# Changing a nanobody against a bacterial DUF4160 protein

The target was a bacterial DUF4160 domain-containing protein, or possibly one domain of it: MPTISMFYGIIVRMYYFDNQQHSAPHIHVHYQGDSVIVQIPSGRILEGRIPSNKQKLVDAWVEIHKDELMADWELAINGESVFKIDPLK

The starting nanobody, numbered sequentially along its chain, was: EVQLVESGGGLVQPGGSLTLSCAASGFTFSKFNMAWYRQAPGKKRELVAGITTRGLTVYMDSVKGRFTISRDNAKNSVYLQMNSLRAEDTAVYYCAAQEPDDADAEYWGQGTLVTVSS

Folding the sequences together gives this model.
């Protein structure tokens, strides 16, 4: 479960082989014990929630880095290590 | 001391080719994923191409078919062959080394400028 980015207390992870339970590309986002699963590249929430102000930061970050996220997804579903993505500044 | 030293940047005409090289030292090169990132003026730094420790490659859609990443673990080096260059490829190109999974190590080079202009 590699961490691909961290910003403003948010941890973004992408799990290996994670296309078997959710067929659409997605990331796992954690903030202080809350978590949300976010579809990429759209930013659509699939499951869970985090505080709304943090969700806005995740939405912006996903939009900026959507091509990088899709590239990492292709590696992750094949069991390959993924590349880190720059944090939201 | 960890060092990543990029070379091969320069001025090239549209349609031309360049090969970027990155020489690594101070860490176990074969244990790191290697990548090329680029940053154009006023834009966010973006991944261009990556190559894993097992040799699998990833490319951004904008460079697929034109750029090829490779690595030579015996020479502690990673390369980016850039063909069919376009004005939009103008950027500072950075070599990066990233330890796989949740390991902490991430290293960056100083960058090499590629300018694609008539």
């Amino acid at each position: 479960m590699p961490t691909i980015s961290m910003f403003y207390g948010i941890i973004v992870r992408m799990y290996y082989f994670d296309n078997q339970q959710h067929s659409a590309p997605h990331i796992h986002v954690h903030y202080q014990g809350d978590s949300v699963i976010v579809q990429i590249p759209s930013g659509r929430i699939l499951e869970g929630r985090i505080p709304s102000n943090k969700q806005k930061l995740v939405d912006a970050w996903v939009e900026i880095h959507k091509d990088e996220l899709m590239a990492d997804w292709e590696l992750a579903i094949n069991g390959e290590s993924v590349f880190k993505i720059d944090p939201l500044k | 001391e960890v060092q990543l030293v990029e070379s091969g940047g320069g001025l090239v005409q549209p349609g031309g080719s360049l090969t970027l090289s990155c020489a690594a030292s101070g860490f176990t090169f074969s244990k790191f994923n290697m990548a090329w990132y680029r940053q154009a003026p006023g834009k966010k730094r973006e991944l261009v191409a990556g190559i894993t420790t097992r040799g699998l490659t990833v490319y951004m859609d904008s460079v697929k078919g034109r750029f090829t990443i490779s690595r030579d673990n015996a020479k502690n080096s990673v390369y980016l062959q850039m063909n069919s260059l376009r004005a939009e490829d103008t950027a500072v190109y950075y070599c990066a080394a990233q330890e796989p999974d949740d390991a902490d190590a991430e290293y960056w080079g100083q960058g090499t400028l590629v300018t694609v202009s008539s």

All structures and outcomes here were computed, not measured.

1. The first design modeled D102Y in the binder's CDR3, and predicted binding appeared unaffected. The aspartate had rested against target P2 and hydrogen-bonded to the backbone of T3, while tyrosine found no lasting partner. Those contacts therefore seemed dispensable, and the starting nanobody remained the baseline.

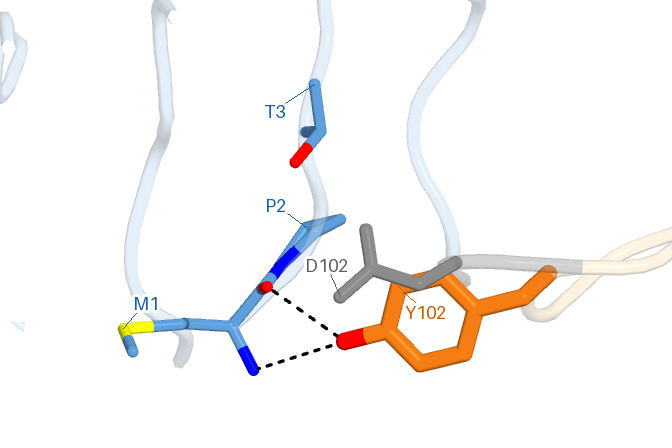
D102Y beside target M1, P2 and T3, with the old side chain in gray, the new one in orange and target residues in blue. Dashes in these pictures mark polar contacts in a single prediction; the text counts only contacts that most of the models share.

2. M34G, placed in the baseline's CDR1, left predicted binding about where it was. Methionine and glycine both only grazed target F83, so there was probably little to lose by removing the side chain. The change was not kept.

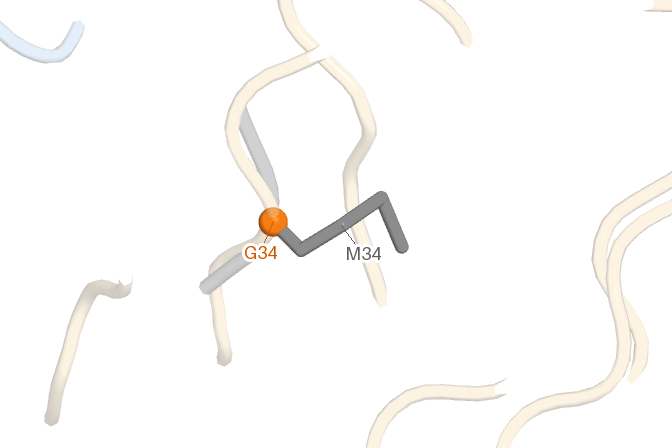
M34G, with no target residue close enough to draw.

3. After N33R in CDR1 and D102L in CDR3, predicted binding was worse than the baseline's. Binder N33 had hydrogen-bonded to target S81 and lain against F83, but the new design could not be placed reliably and was dropped. The earlier tolerance at position 102 made the bulky arginine the likelier cause, though neither change was tested alone.

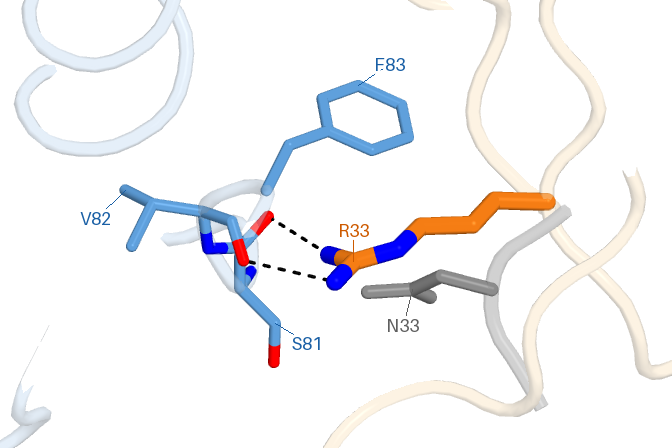
N33R beside target S81, V82 and F83.

4. Modeled next was Q98V in CDR3, which appeared to impair binding. Glutamine had touched target F83 and K84 and hydrogen-bonded to the K84 backbone. Valine's short, nonpolar side chain cannot make that bond, a plausible explanation, although its pose was uncertain. Q98 stayed.

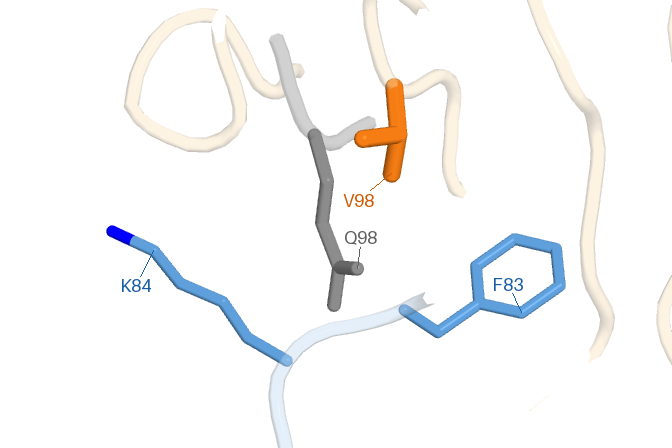
Q98V beside target F83 and K84.

5. V58H in CDR2 and Q98E in CDR3 together shifted predicted binding sharply for the worse. Binder V58 had nestled against target A71, L75 and F83, a hydrophobic patch that may suit a larger, polar histidine poorly. With two changes and no trustworthy pose, the cause remained open, and both were discarded.

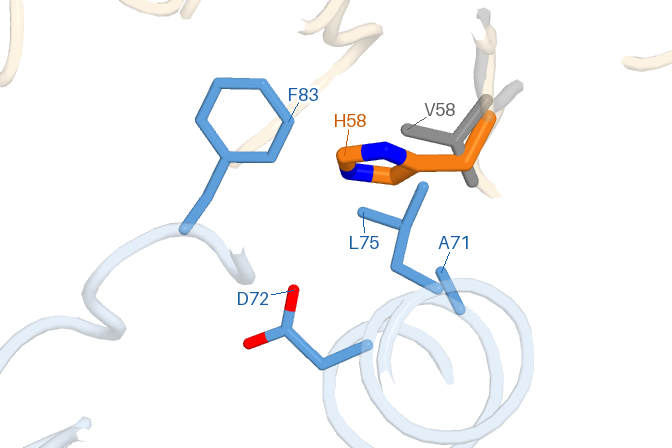
V58H beside target A71, D72, L75 and F83.

6. With T53V and L56N in CDR2, predicted binding was better than the baseline's. Leucine had simply leaned on target E80, whereas asparagine kept that contact and added a hydrogen bond. Binder position 53 had no consistent target contact before or after. The new bond was a plausible but unisolated contributor, and both changes entered the baseline.

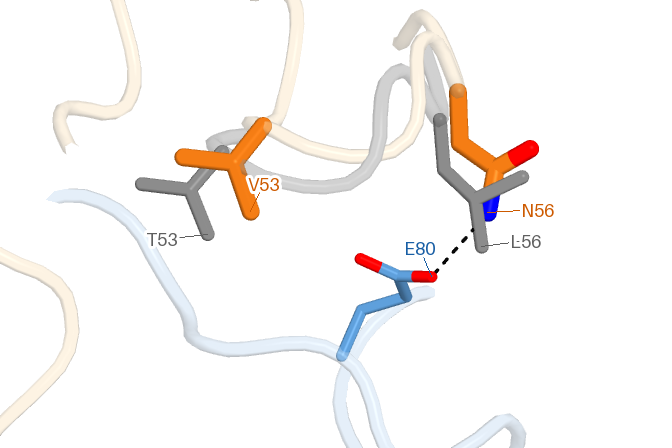
L56N and T53V, shown with target E80.

7. This design modeled R54Y in CDR2, and it appeared to impair binding severely. In this baseline, arginine only brushed target E80, and the tyrosine design had no dependable pose. So slight a contact did not explain the loss, though removing a positive charge near a glutamate may have mattered. R54 was retained.

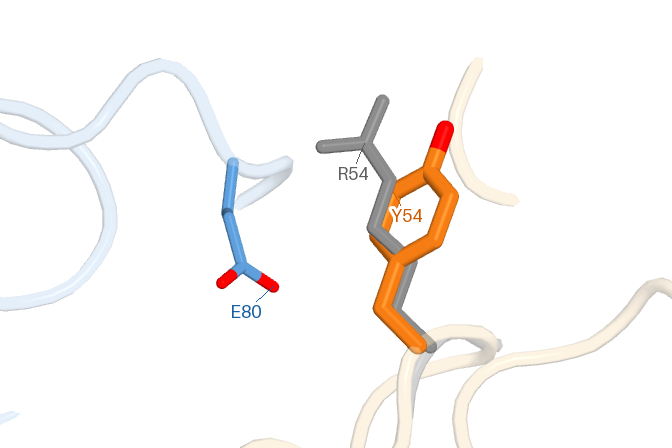
R54Y beside target E80.

8. N56Y, introduced into the baseline, shifted predicted binding favorably. Asparagine had reached only target E80. Tyrosine spread across E74, L75, N78 and E80, hydrogen-bonding to E74 and N78, as its broad ring and polar tip allow. Elsewhere, binder Y37 and L47 lost hydrogen bonds to target K84 and E68, respectively, and binder R45 stopped packing against target D86. The gain apparently outweighed these losses, and Y56 was carried forward.

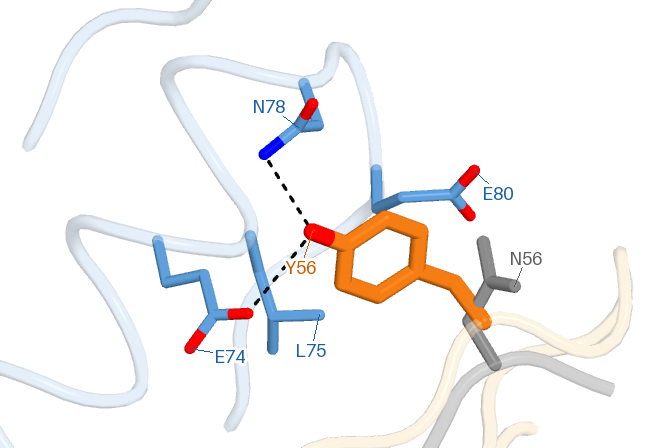
N56Y beside target E74, L75, N78 and E80.

9. After Q98E alone, predicted binding was on par with the baseline's. Glutamate, similar to glutamine in length, preserved the contact with target F83 and the hydrogen bond to the K84 backbone, and also pressed against K84. This pointed toward V58H as the problem in design 5, although the baseline had since changed. Q98 stayed.

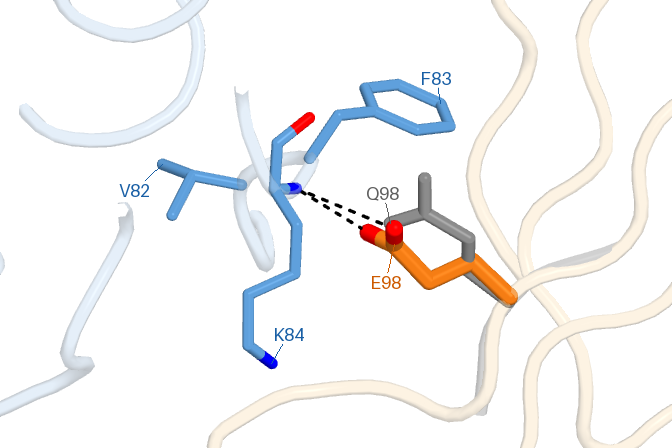
Q98E beside target V82, F83 and K84.

10. Here the modeled change was Y56K, which appeared to weaken binding. Lysine touched only target E80, giving up E74, L75 and N78. The contacts that binder Y37, R45 and L47 had lost returned, but evidently did not compensate. Coverage seemed more valuable here than a positive charge, and Y56 remained.

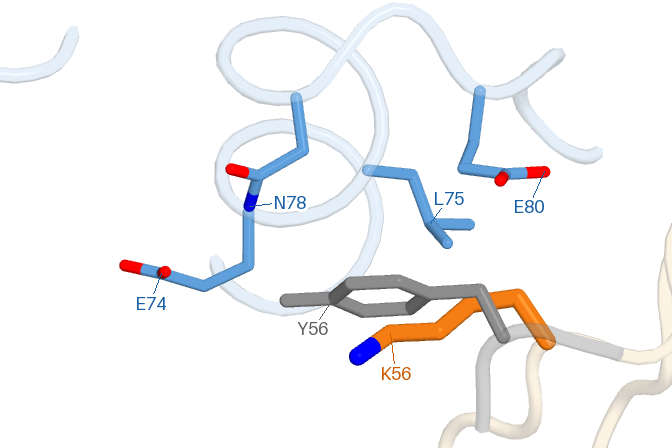
Y56K beside target E74, L75, N78 and E80.

11. Putting T52Y into the baseline's CDR2 lowered predicted binding steeply. Threonine had sat against target E80 and hydrogen-bonded to it. A much larger ring may not have fitted there, but no reliable pose emerged to confirm that. The change was dropped.

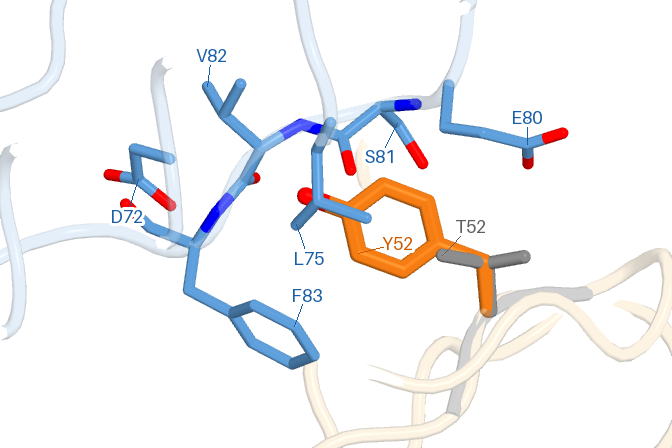
T52Y laid onto the earlier design's pose, with target D72, L75, E80, S81, V82 and F83.

12. Binding after T57A in CDR2 was predicted to be better than the baseline's. Threonine had only skimmed target E74, and alanine made no persistent contact, so the contacts did not explain the gain. A smaller residue may have helped its binder neighbors Y56 and V58 settle. A57 joined the baseline.

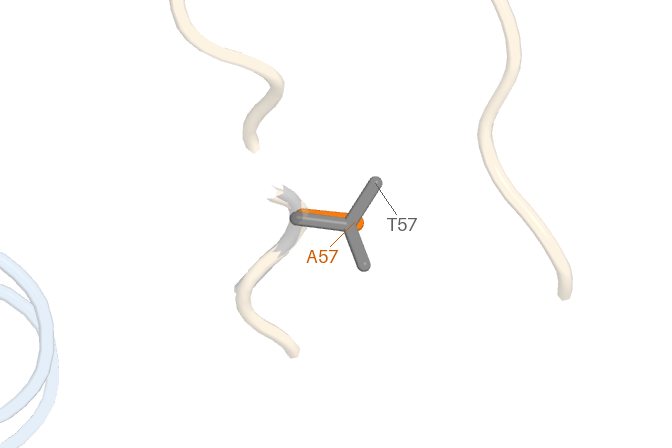
T57A, with no target residue near enough to show.

13. Y56T and V58K were modeled together and appeared to impair binding. Threonine touched target L75 and hydrogen-bonded to E80, but lacked tyrosine's bonds to E74 and N78. Lysine lost valine's contact with target E74 and brought a charge near nonpolar A71 and L75. Either change could have hurt, despite new contacts from binder T52, D61 and P100 to target F83, D67 and S81, respectively. Neither was kept.

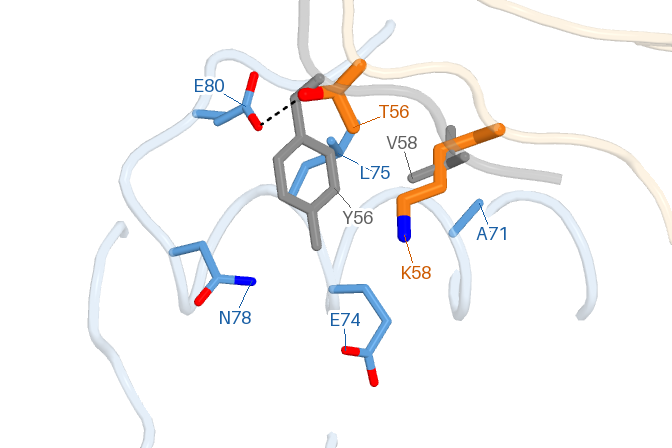
Y56T and V58K beside target A71, E74, L75, N78 and E80.

14. R54K, placed in the baseline, left predicted binding essentially unchanged. By now, arginine formed a salt bridge with target E80. Lysine stayed against E80 without that bridge, suggesting that a long, positive side chain nearby was enough. The baseline kept R54.

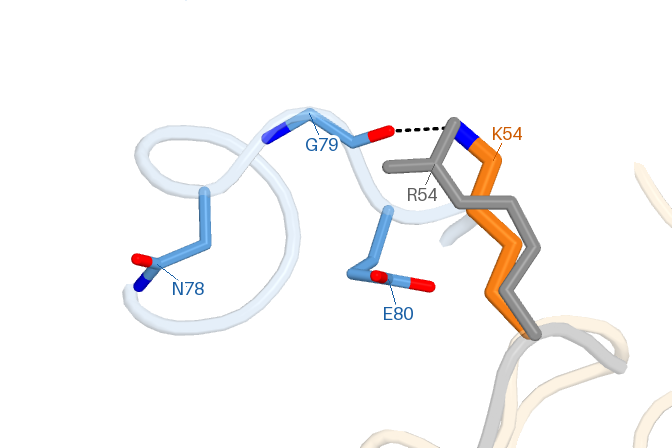
R54K beside target N78, G79 and E80.

15. With A57Y, predicted binding was far worse than the baseline's. Neither residue held a contact with the target, but binder N33 lost its hydrogen bond to target S81, and binder Y56 lost both its bond and its packing with target E74. The earlier contacts of binder Y37, R45 and L47 reappeared. Bulk here probably changed how the nanobody sat, and A57 stayed.

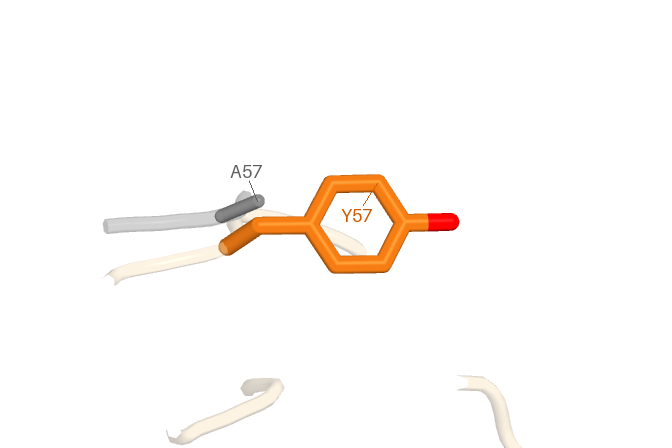
A57Y, with no target residue within drawing range.

16. When R54V was modeled, it appeared to weaken binding greatly. Valine scarcely reached target E80 and could not form arginine's salt bridge. Binder T52 also lost contact with target L75, and binder D101 lost its backbone hydrogen bond to target K84. Alongside the tyrosine and lysine results, this suggested a need for positive charge at position 54. The change was discarded.

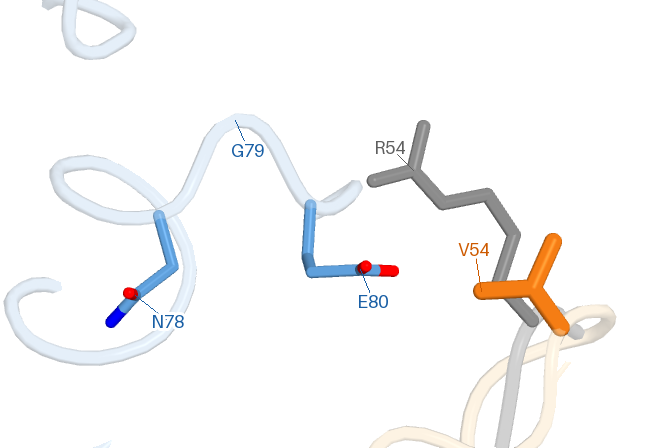
R54V beside target N78, G79 and E80.

The best design carried T53V, L56Y (by way of asparagine) and T57A. Its predicted binding was far better than the starting nanobody's, with moderate confidence in the modeled interface.

Its sequence was: EVQLVESGGGLVQPGGSLTLSCAASGFTFSKFNMAWYRQAPGKKRELVAGITVRGYAVYMDSVKGRFTISRDNAKNSVYLQMNSLRAEDTAVYYCAAQEPDDADAEYWGQGTLVTVSS

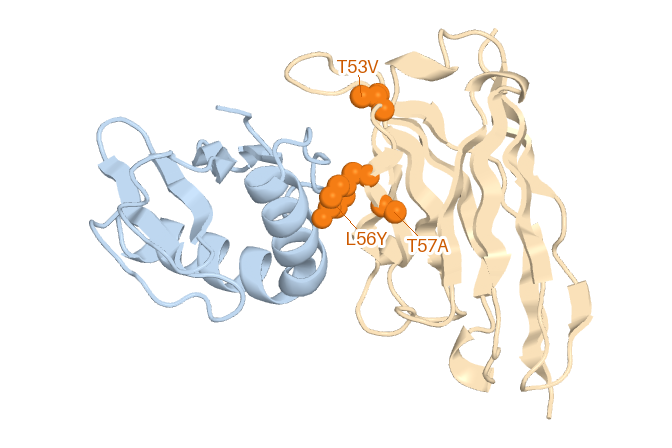
The final complex, with the target in pale blue, the binder in pale orange and side chains that differ from the start as orange spheres.

Against this target, the predictions favored a CDR2 fitted closely to the surface from A71 to E80. That meant a tyrosine at binder position 56 spanning target E74, L75, N78 and E80, a small hydrogen-bonding residue at binder position 52, and arginine or lysine at 54. Alanine did best at binder position 57, apparently indirectly. A compact hydrophobic residue seemed to suit 58, though it was never changed alone, and V53's own contribution was likewise unknown.

Outside CDR2, the predictions favored glutamine or glutamate at binder position 98 to reach the target's K84 backbone, and probably binder N33 against target S81 and F83. The changes to avoid were bulky rings at binder positions 52 and 57, loss of the charge at 54, a narrower footprint at 56, and valine at 98. Binder positions 34 and 102 each tolerated a drastic substitution, and the framework contacts of Y37, R45 and L47 seemed less important than the fit of CDR2.